User: The target is the 2'-5' RNA ligase from Candidatus Berkelbacteria, possibly just one domain of it.
Target sequence: MRYLIAITLPQGLSANYSKIQKRYKSKNWNIALPPHITLIPPAKLTSNFKALSEALKKRAKDFERFKIDIVGVGQFANTGNTIFAQVAKSDDLLSLQQLVIKSIEGHLKIMKDYPKQYRPHITLSNDLTADEAQEKFLGIEKSISDQQFIVDKISLFRKGDSDRNYKKIADFALGEK
Starting binder, the first parent sequence: MDRVRRRAYRIFYFLQDLFREFPDLRVDVFKLNRRGGRYIVYIEFNADGKRYELLIRLVEDERGRIEIRARIRELRQ

Predicted complex (target, then binder):
Amino acid sequence: MRYLIAITLPQGLSANYSKIQKRYKSKNWNIALPPHITLIPPAKLTSNFKALSEALKKRAKDFERFKIDIVGVGQFANTGNTIFAQVAKSDDLLSLQQLVIKSIEGHLKIMKDYPKQYRPHITLSNDLTADEAQEKFLGIEKSISDQQFIVDKISLFRKGDSDRNYKKIADFALGEK
Amino acid sequence: MDRVRRRAYRIFYFLQDLFREFPDLRVDVFKLNRRGGRYIVYIEFNADGKRYELLIRLVEDERGRIEIRARIRELRQ
């Protein structure tokens, strides 16, 4: 069992980004999640679901919803040459990520050494060779316009060891103001 | 077709090819951003145990000429 916590996109934007992902996927990339911004990378549960859910719900309720801006396209120079929609720097987003890190203490243990620098992004294509990434980058960049949306919830996803895809198992609403 | 965009793409691809030839310049990320009619080509990379950013700004002036400004700076933790 693996758990992941993310911000999902509003329905219309999510549908558009899903189309981009499908159009530009490599043969080897399994699209295991809807378009999202990762807050907590894959992790193992060390407590129980009820305790984890209560911790997340309690802290999310007190975090005021905020705006995210999508402002271009980038490519990580990693093994998969990930192409992503760039999320503009946001103190609110960084604070939310830190709040969620705090909330999962004693409940989730992150499975791999993930970079300590949080680089929020929305993956549009992955598991690409360098040449494939060069070929696809232009088309992906042309498909993305400046976009914004309100973050009003965080989502918990779970994937069984034999499953290909994550399933959303809970949403935790952020506070209104 | 937007002339500034085409130039930004050419620079972006040129830099990708260039950094591939010099693996001691380990790249973390390439970005192409638009801002107020400007294009920004951006690279974070590592050399000699230090992190750097290369930023190249492209903008078209009133005469239709493309102005290019570039900087490199060291990034801190």
The structures and binding outcomes discussed here are all computed estimates; none has been measured. The first candidate carries two mutations in the binder's first strand: arginine in place of Phe30 and isoleucine in place of Arg34. Will the target be bound less tightly?

Expert: Yes, much less tightly, by prediction, so the parent sequence stays as it is. In the parent, Phe30 pairs backbone to backbone with the target's Gln75, while Arg34 forms a salt bridge with the target's Glu141 and hydrogen-bonds to the backbone of its Ile144. For the candidate, the model cannot settle on a reliable complex, so there are no new contacts to compare. Isoleucine has no charge to offer Glu141, which may contribute, but the two mutations came together.

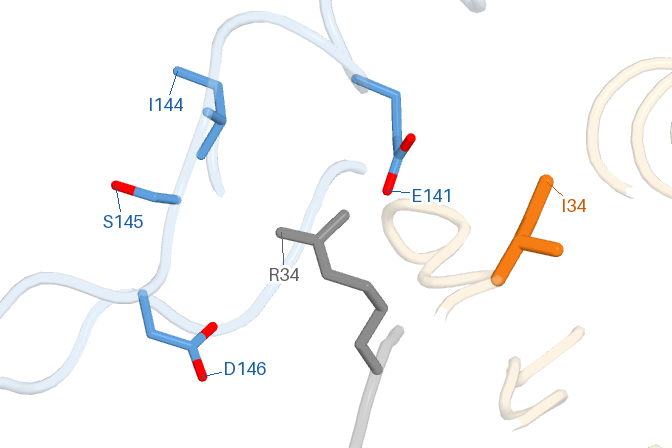
Isoleucine in place of Arg34, laid onto the earlier design's pose, near the target's Glu141 and Ile144; old side chain gray, new one orange, target residues blue. In every panel, a dashed line is a polar contact in that particular model; some don't hold up in repeat predictions, and the text doesn't count them.

User: Next, leucine replaces Arg20 on the first helix, and leucine also replaces Arg51 on the third strand. Does this strengthen or weaken the complex with the target?

Expert: It weakens it, by a large predicted margin, and neither mutation is kept. Arg20 had a salt bridge with the target's Asp131; Leu20 has no lasting contact. Arg51 hydrogen-bonded to the target's Gln117, despite sitting near the like-charged Arg119, and Leu51 only grazes both. Tyr9 and Tyr13 on the helix also lose hydrogen bonds to the target. A likely factor is that leucine's nonpolar side chain can replace neither arginine's charge nor its hydrogen bonds.

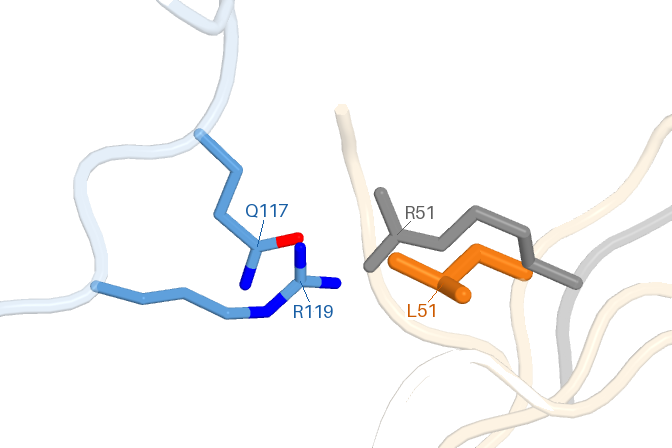
Leucine in place of Arg51, beside the target's Gln117 and Arg119.

User: Take two helix positions: phenylalanine in place of Tyr9 and lysine in place of Phe12. Does this variant enhance binding of the binder to the target?

Expert: No, it is predicted to reduce binding, plainly though not drastically, and the parent sequence stands. Tyr9 lay against the target's Leu138 and Glu141 and hydrogen-bonded to Glu141. Phe9 gives up that bond and rests on Phe137 and Leu138. Lys12 still touches Phe137, as Phe12 did, and adds a hydrogen bond to Gln75. The binder's Arg5 even picks up a salt bridge with Glu141, but Tyr13, Gln16 and Asp17 each lose a hydrogen bond. One plausible reason is that a charged lysine is a poorer neighbor for Phe137 than an aromatic ring.

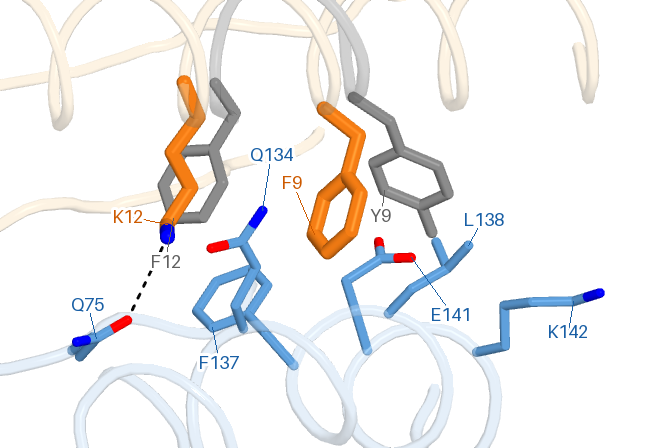
Phenylalanine in place of Tyr9 and lysine in place of Phe12, near the target's Gln75, Phe137, Leu138 and Glu141.

User: How is binding affected by leucine in place of Gln16 on the helix, together with glutamate in place of Arg34 on the first strand?

Expert: Negatively, and strongly so in the predictions; both mutations are dropped. Gln16 loses its hydrogen bond to the target's Gln75, and Leu16 finds no steady partner. Arg34 loses its salt bridge with Glu141, leaving Glu34 with only slight contact to the target's Asp146. Tyr9 also comes away from Glu141. The probable problem at position 34 is charge: glutamate brings a negative group to a negative part of the target.

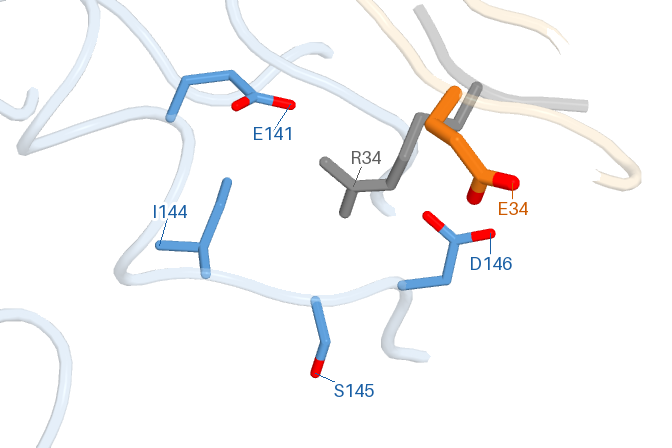
Glutamate in place of Arg34, near the target's Glu141, Ile144 and Asp146.

User: Now tryptophan in place of Phe12 and proline in place of Lys31, in the middle of the first strand. In which direction does this push binding?

Expert: Downward, a long way, according to the model, so the parent sequence is unchanged. There, Phe12 rests on the target's Phe137, and Lys31 lies along Gly74, Phe84 and Gln86. The candidate's complex cannot be placed with any confidence, so its contacts say nothing useful. Proline is a reasonable suspect, since it fits poorly within a strand and lacks the backbone hydrogen that strand pairing often uses. Still, Trp12 was not tested apart from it.

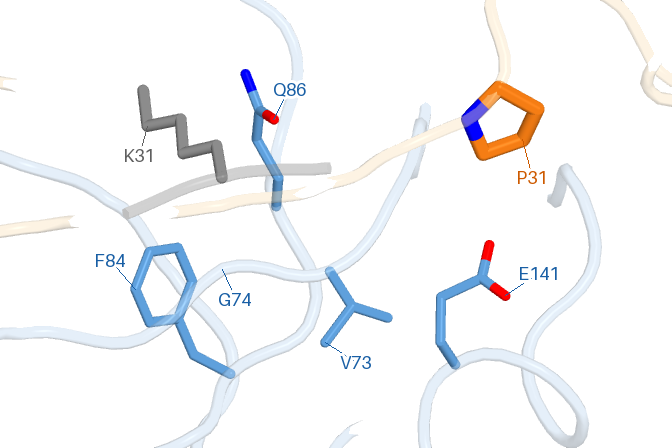
Proline in place of Lys31, laid onto the earlier design's pose, near the target's Gly74, Phe84 and Gln86.

User: Two more on that strand: threonine in place of Val29 and arginine in place of Asn33. Will the target be bound less tightly?

Expert: Yes, plainly less tightly, as predicted, and the parent sequence keeps Val29 and Asn33. Thr29 holds on to the target's Phe76 and Phe84, as valine did, and gains a hydrogen bond to Arg119. Asn33 gives up its hydrogen bond to Gln86, and Arg33 settles against Val71 instead. On the helix, Tyr13, Asp17 and Arg20 all lose polar contacts. Threonine's more polar side chain may suit the two phenylalanines less well than valine, but Arg33 arrived at the same time.

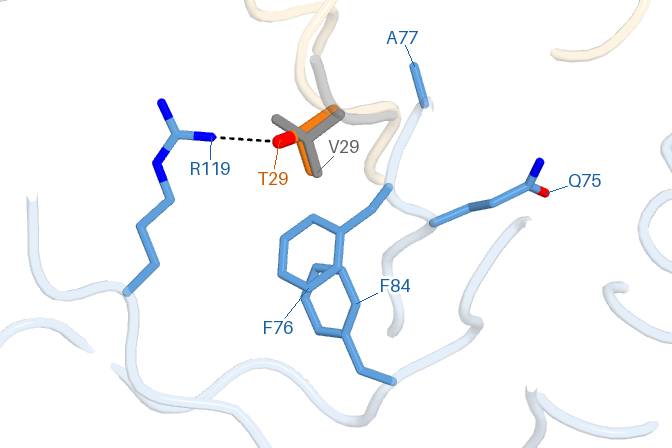
Threonine in place of Val29, near the target's Phe76, Phe84 and Arg119.

User: Back to the helix, with lysine in place of Tyr9 and valine in place of Arg20. Does that strengthen or weaken the complex?

Expert: It weakens it, with a large predicted drop, and the parent sequence carries on. Lys9 still touches the target's Leu138 but loses both the contact and the hydrogen bond Tyr9 made with Glu141. Val20 has no steady contact where Arg20 had its salt bridge with Asp131. Tyr13 and Asp17 lose hydrogen bonds too. Lysine has no aromatic ring to lay against the target, which may be part of the cost.

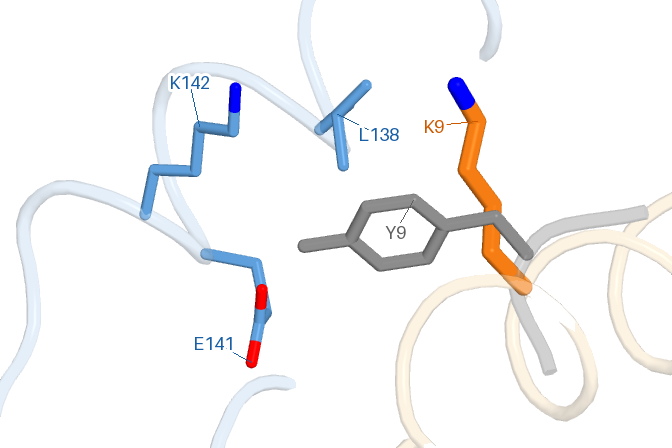
Lysine in place of Tyr9, near the target's Leu138 and Glu141.

User: Suppose arginine replaces Tyr13 and glycine replaces Arg20, both on the helix. Does the variant enhance binding to the target?

Expert: No, predicted binding is about unaltered, and without a gain the parent sequence remains. Tyr13's side chain had reached the backbone of the target's Gln134 and Leu138. Arg13 still lies on Gln134 and hydrogen-bonds to it, so some polar contact survives, which may help explain the even result. Gly20 has no side chain to replace the salt bridge with Asp131. Tyr9 trades Glu141 for Phe137, and Asp17 loses its bond to Gln134.

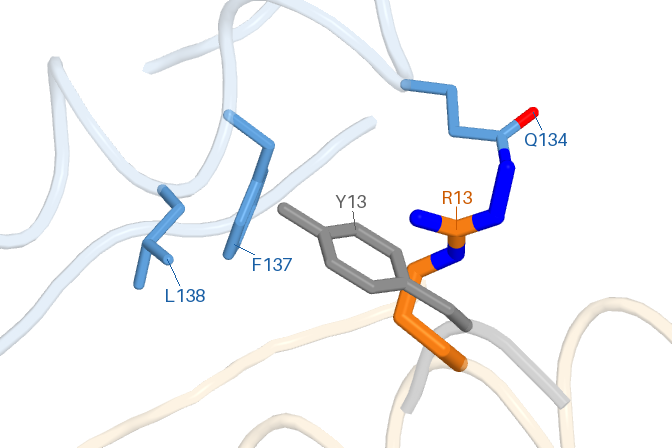
Arginine in place of Tyr13, near the target's Gln134 and Leu138.

User: How is binding affected if glycine again replaces Arg20, this time with arginine in place of Asn33?

Expert: Negatively; the predicted loss is plain, and neither mutation is carried forward. Gly20 again leaves Asp131 without a partner. Arg33 lies against the target's Val71 and Gly72, in exchange for Asn33's hydrogen bond to Gln86. Tyr13 and Asp17 also lose hydrogen bonds. Since Gly20 broke even alongside Arg13, suspicion shifts toward position 33, but the different partners keep that from being settled.

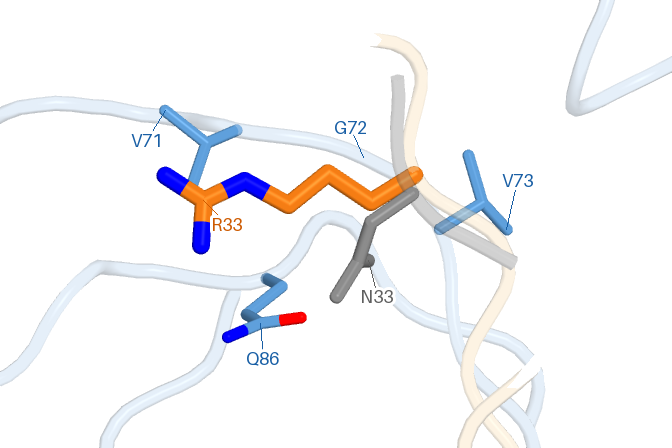
Arginine in place of Asn33, in the candidate with Gly20, near the target's Val71, Gly72 and Gln86.

User: Now valine in place of Arg5, near the start of the helix, again with arginine in place of Asn33. In which direction does this push binding?

Expert: Upward, by a large predicted margin. Val5 and Arg33 are both kept, and this becomes the new parent sequence. Arg5 had only brushed the target's Glu141 and Lys142, whereas Val5 sits firmly on Phe137 and Leu138. Arg33 again exchanges Gln86 for Val71. The whole binder shifts: Asp2 gains a salt bridge with Lys142, and Tyr9 leaves Glu141 to hydrogen-bond with Gln75. A nonpolar valine suits the greasy Phe137 and Leu138, a likely part of the gain. Arg33 was in two weaker candidates, so it is not enough by itself to explain this, but the pair was never separated.

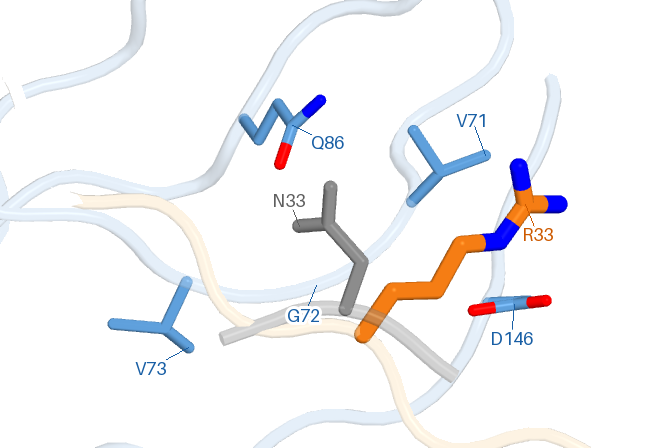
Arginine in place of Asn33, in the candidate with Val5, near the target's Val71, Gln86 and Asp146.

User: From this new parent, asparagine replaces Tyr13, and arginine replaces Glu44 on the second strand. Will the target be bound less tightly?

Expert: Yes, far less tightly, on the model's estimate, so Tyr13 and Glu44 stay. Tyr13 now hydrogen-bonds to the target's Gln75, while Asn13 merely skims Gln134. Glu44 had a salt bridge with Arg119, and Arg44 has only a glancing contact there and with Gln117. Swapping an attraction for a repulsion between like charges probably hurts, though the smaller Asn13 may add to the loss.

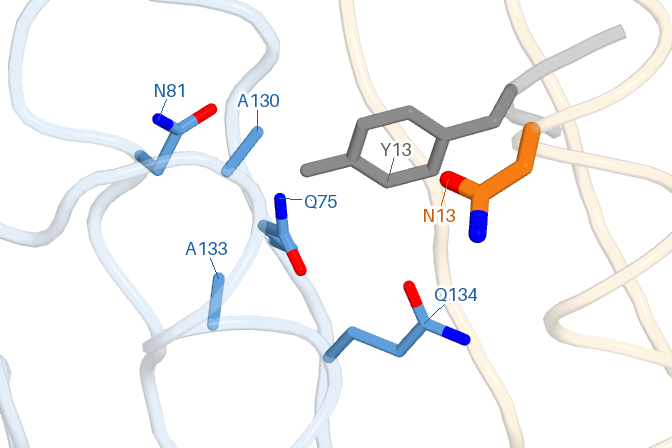
Asparagine in place of Tyr13, near the target's Gln75 and Gln134.

User: Does serine in place of Arg6 on the helix, with isoleucine in place of the newly acquired Arg33, strengthen or weaken the complex?

Expert: It weakens it, plainly, in the predictions, and the parent sequence keeps both arginines. Arg6 had only a slight contact with the target's Leu138, and Ser6 has none that lasts. Arg33 lay well against Val71; Ile33 only skirts Val71, Gly72 and Gln86. Tyr13 also loses its bond to Gln75. Isoleucine is shorter than arginine, which may explain its lighter touch.

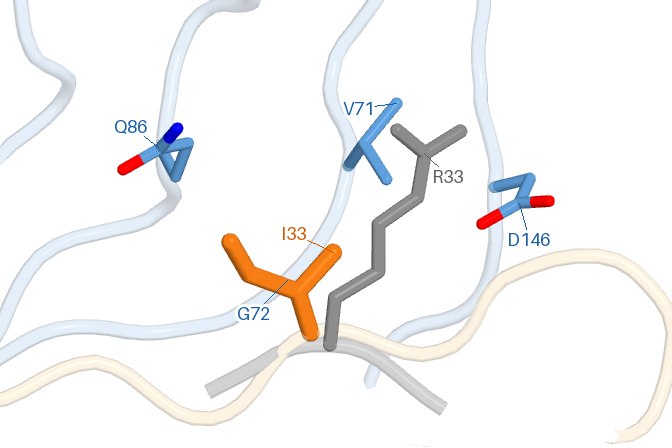
Isoleucine in place of Arg33, near the target's Val71, Gly72 and Gln86.

User: What about alanine in place of Val27, at the start of the first strand, with methionine in place of Arg33? Does it enhance binding?

Expert: No, it is predicted to reduce binding heavily, and the parent sequence stands. Val27's light contact with the target's Ala77 disappears with the smaller alanine. Met33 moves from Val71 to Gly74 and Gln86. The binder also shifts, costing Asp2 its contacts with Leu138 and Lys142, and Val5 its contact with Phe137, while Tyr13, Gln16 and Phe30 find new partners. Alanine's smaller nonpolar surface may contribute, but the contacts do not account for so large a drop.

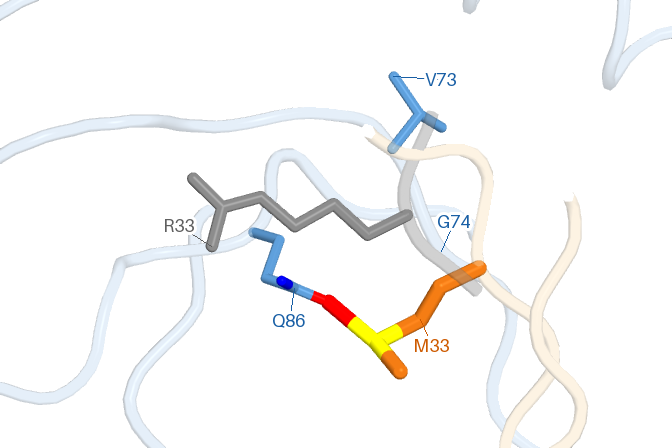
Methionine in place of Arg33, with the old binder laid onto the new pose, near the target's Val71 neighbor Val73, Gly74 and Gln86.

User: How is binding affected by aspartate in place of Lys31 and alanine in place of Arg34?

Expert: It isn't, really: the predicted result is about level, so the parent sequence is retained. Lys31 had lain on the target's Gln86; Asp31 forms a salt bridge with Arg119. Arg34 loses its salt bridge with Glu141, while Ala34 rests on Phe137 and pairs through its backbone with Val73. The binder shifts again, and Val5 leaves Phe137 and Leu138. Asp31's new opposite-charge pairing may offset what Arg34 gave up.

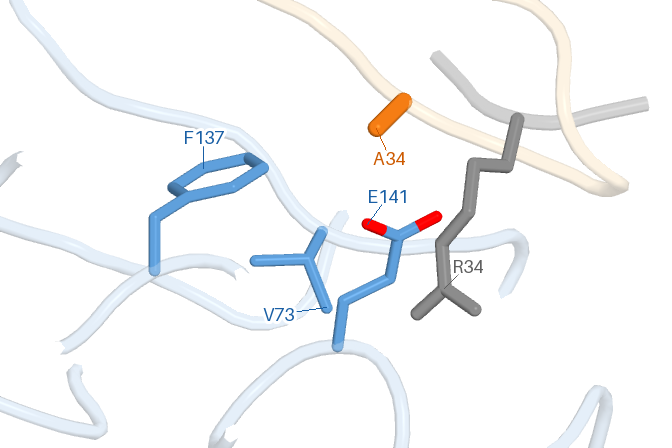
Alanine in place of Arg34, with the old binder laid onto the new pose, near the target's Val73, Phe137 and Glu141.

User: Next, phenylalanine in place of Val27 and lysine in place of Arg51. In which direction does that push binding?

Expert: Downward, and far, by the model's reckoning; neither mutation is kept. Phe27 touches the target's Ala77 as lightly as Val27 did. Lys51 hydrogen-bonds to Gln117 and, like Arg51, sits near the like-charged Arg119. Elsewhere, Phe12 loses Ala77, Tyr13 loses Gln75 and Val29 loses Arg119. Position 51 changes little in character, so the much bulkier Phe27 is the likelier culprit, though this is not isolated.

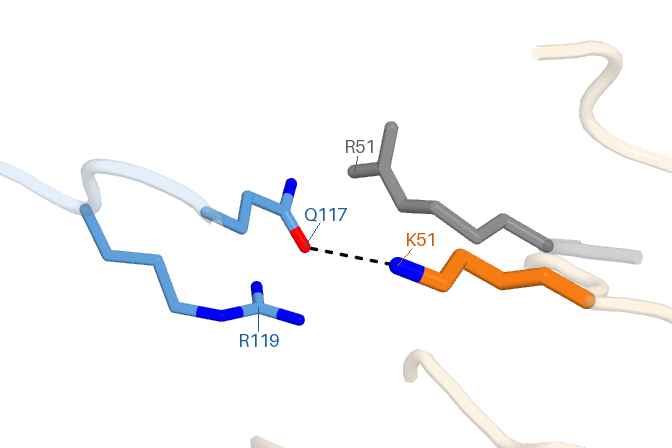
Lysine in place of Arg51, beside the target's Gln117 and Arg119.

User: Consider serine in place of Met1, at the very start of the chain, and lysine in place of Glu21, late in the helix. Will the target be bound less tightly?

Expert: No, more tightly: the predicted gain is plain, though smaller than the one from Val5 and Arg33. Ser1 and Lys21 join them in the new parent sequence. Neither position has a steady contact with the target before or after. Tyr13 even loses its hydrogen bond to Gln75, and Arg34 its bond to the backbone of Ile144. The contacts therefore do not explain the improvement, and nothing shows which mutation matters.

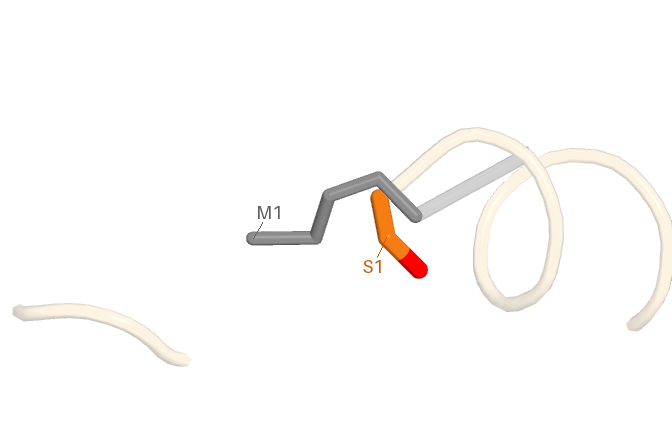
Serine in place of Met1, with no target residue close enough to be drawn.

User: On that parent, phenylalanine replaces Gln16 and glutamate replaces Val27. Does this strengthen or weaken the complex?

Expert: It weakens it, with a large predicted loss, so Gln16 and Val27 remain. Both had only light contact with the target's Ala77. The model gives no dependable arrangement for the candidate, so its new contacts cannot be read. Putting a charged glutamate where a nonpolar valine met a nonpolar alanine is a plausible fault, but Phe16 may share the blame.

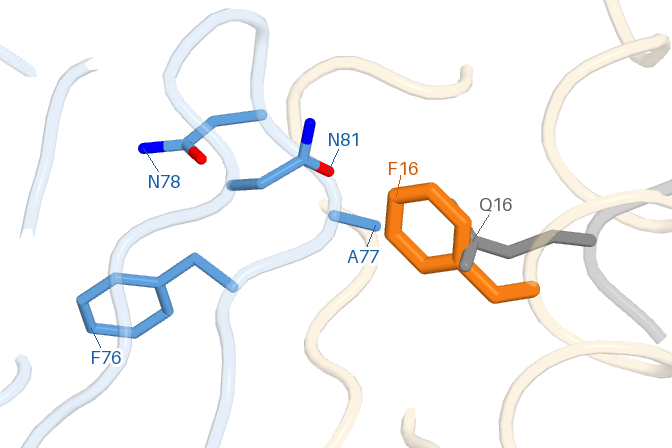
Phenylalanine in place of Gln16, laid onto the earlier design's pose, near the target's Phe76 and Ala77.

User: And isoleucine in place of Val29, with histidine in place of Arg33: does this variant enhance binding?

Expert: No, computed binding is essentially unaltered, and the parent sequence stays. Ile29 keeps all of Val29's contacts, with the target's Phe76, Phe84 and Arg119, as might be expected from two similar nonpolar side chains. His33 stays on Val71 and adds contact and a hydrogen bond with Asp146, while Tyr13 regains Gln75. These extra bonds bring no predicted gain.

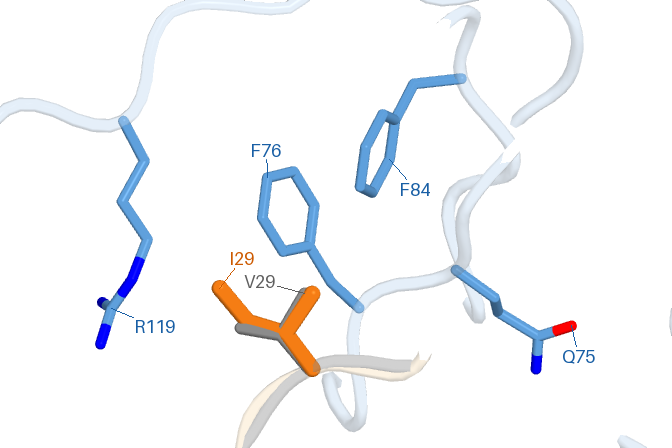
Isoleucine in place of Val29, near the target's Phe76, Phe84 and Arg119.

User: Which design is the overall best, and what does this target want from a binder?

Expert: The best is the parent sequence with Ser1, Val5, Lys21 and Arg33, predicted to bind far better than the start.
Final binder: SDRVVRRAYRIFYFLQDLFRKFPDLRVDVFKLRRRGGRYIVYIEFNADGKRYELLIRLVEDERGRIEIRARIRELRQ

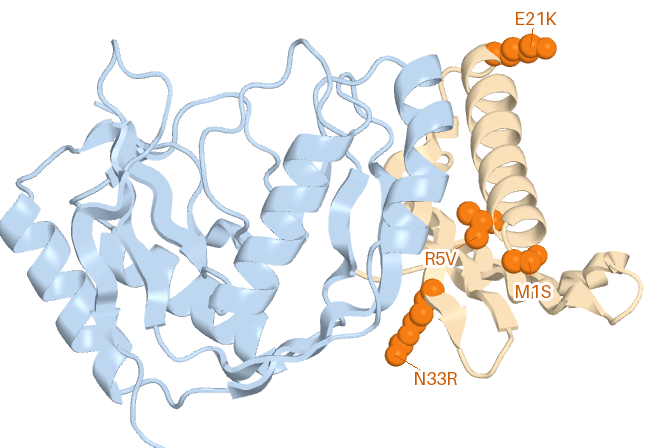
The whole final complex, target pale blue and binder pale orange, with the side chains that differ from the start as orange spheres.

The predictions favor a helix that offers nonpolar and aromatic side chains to the target. Val5 covers Phe137 and Leu138, while Tyr9 and Phe12 lie around Gln75, Ala77 and Phe137. Lysine at 9 or 12 appeared only in weaker candidates. Tyr13 adds a hydrogen bond, and arginine there once broke even.

On the first strand, Asp28, Phe30 and Leu32 pair by backbone with the target's Ala77, Gln75 and Val73, so proline at 31 looks risky. Position 29 favors valine or isoleucine against Phe76 and Phe84. Position 27 favors valine: alanine, phenylalanine and glutamate all came with large losses, each beside another mutation. At 33, arginine and histidine fared better than isoleucine or methionine.

Charge should complement the target: Asp2 toward Lys142, Arg34 toward Glu141, Glu44 toward Arg119. Reversing the charge at 34 or 44 accompanied large losses, though alanine at 34 broke even alongside Asp31. Because every candidate carried two mutations, these are leanings to test one at a time, not settled rules.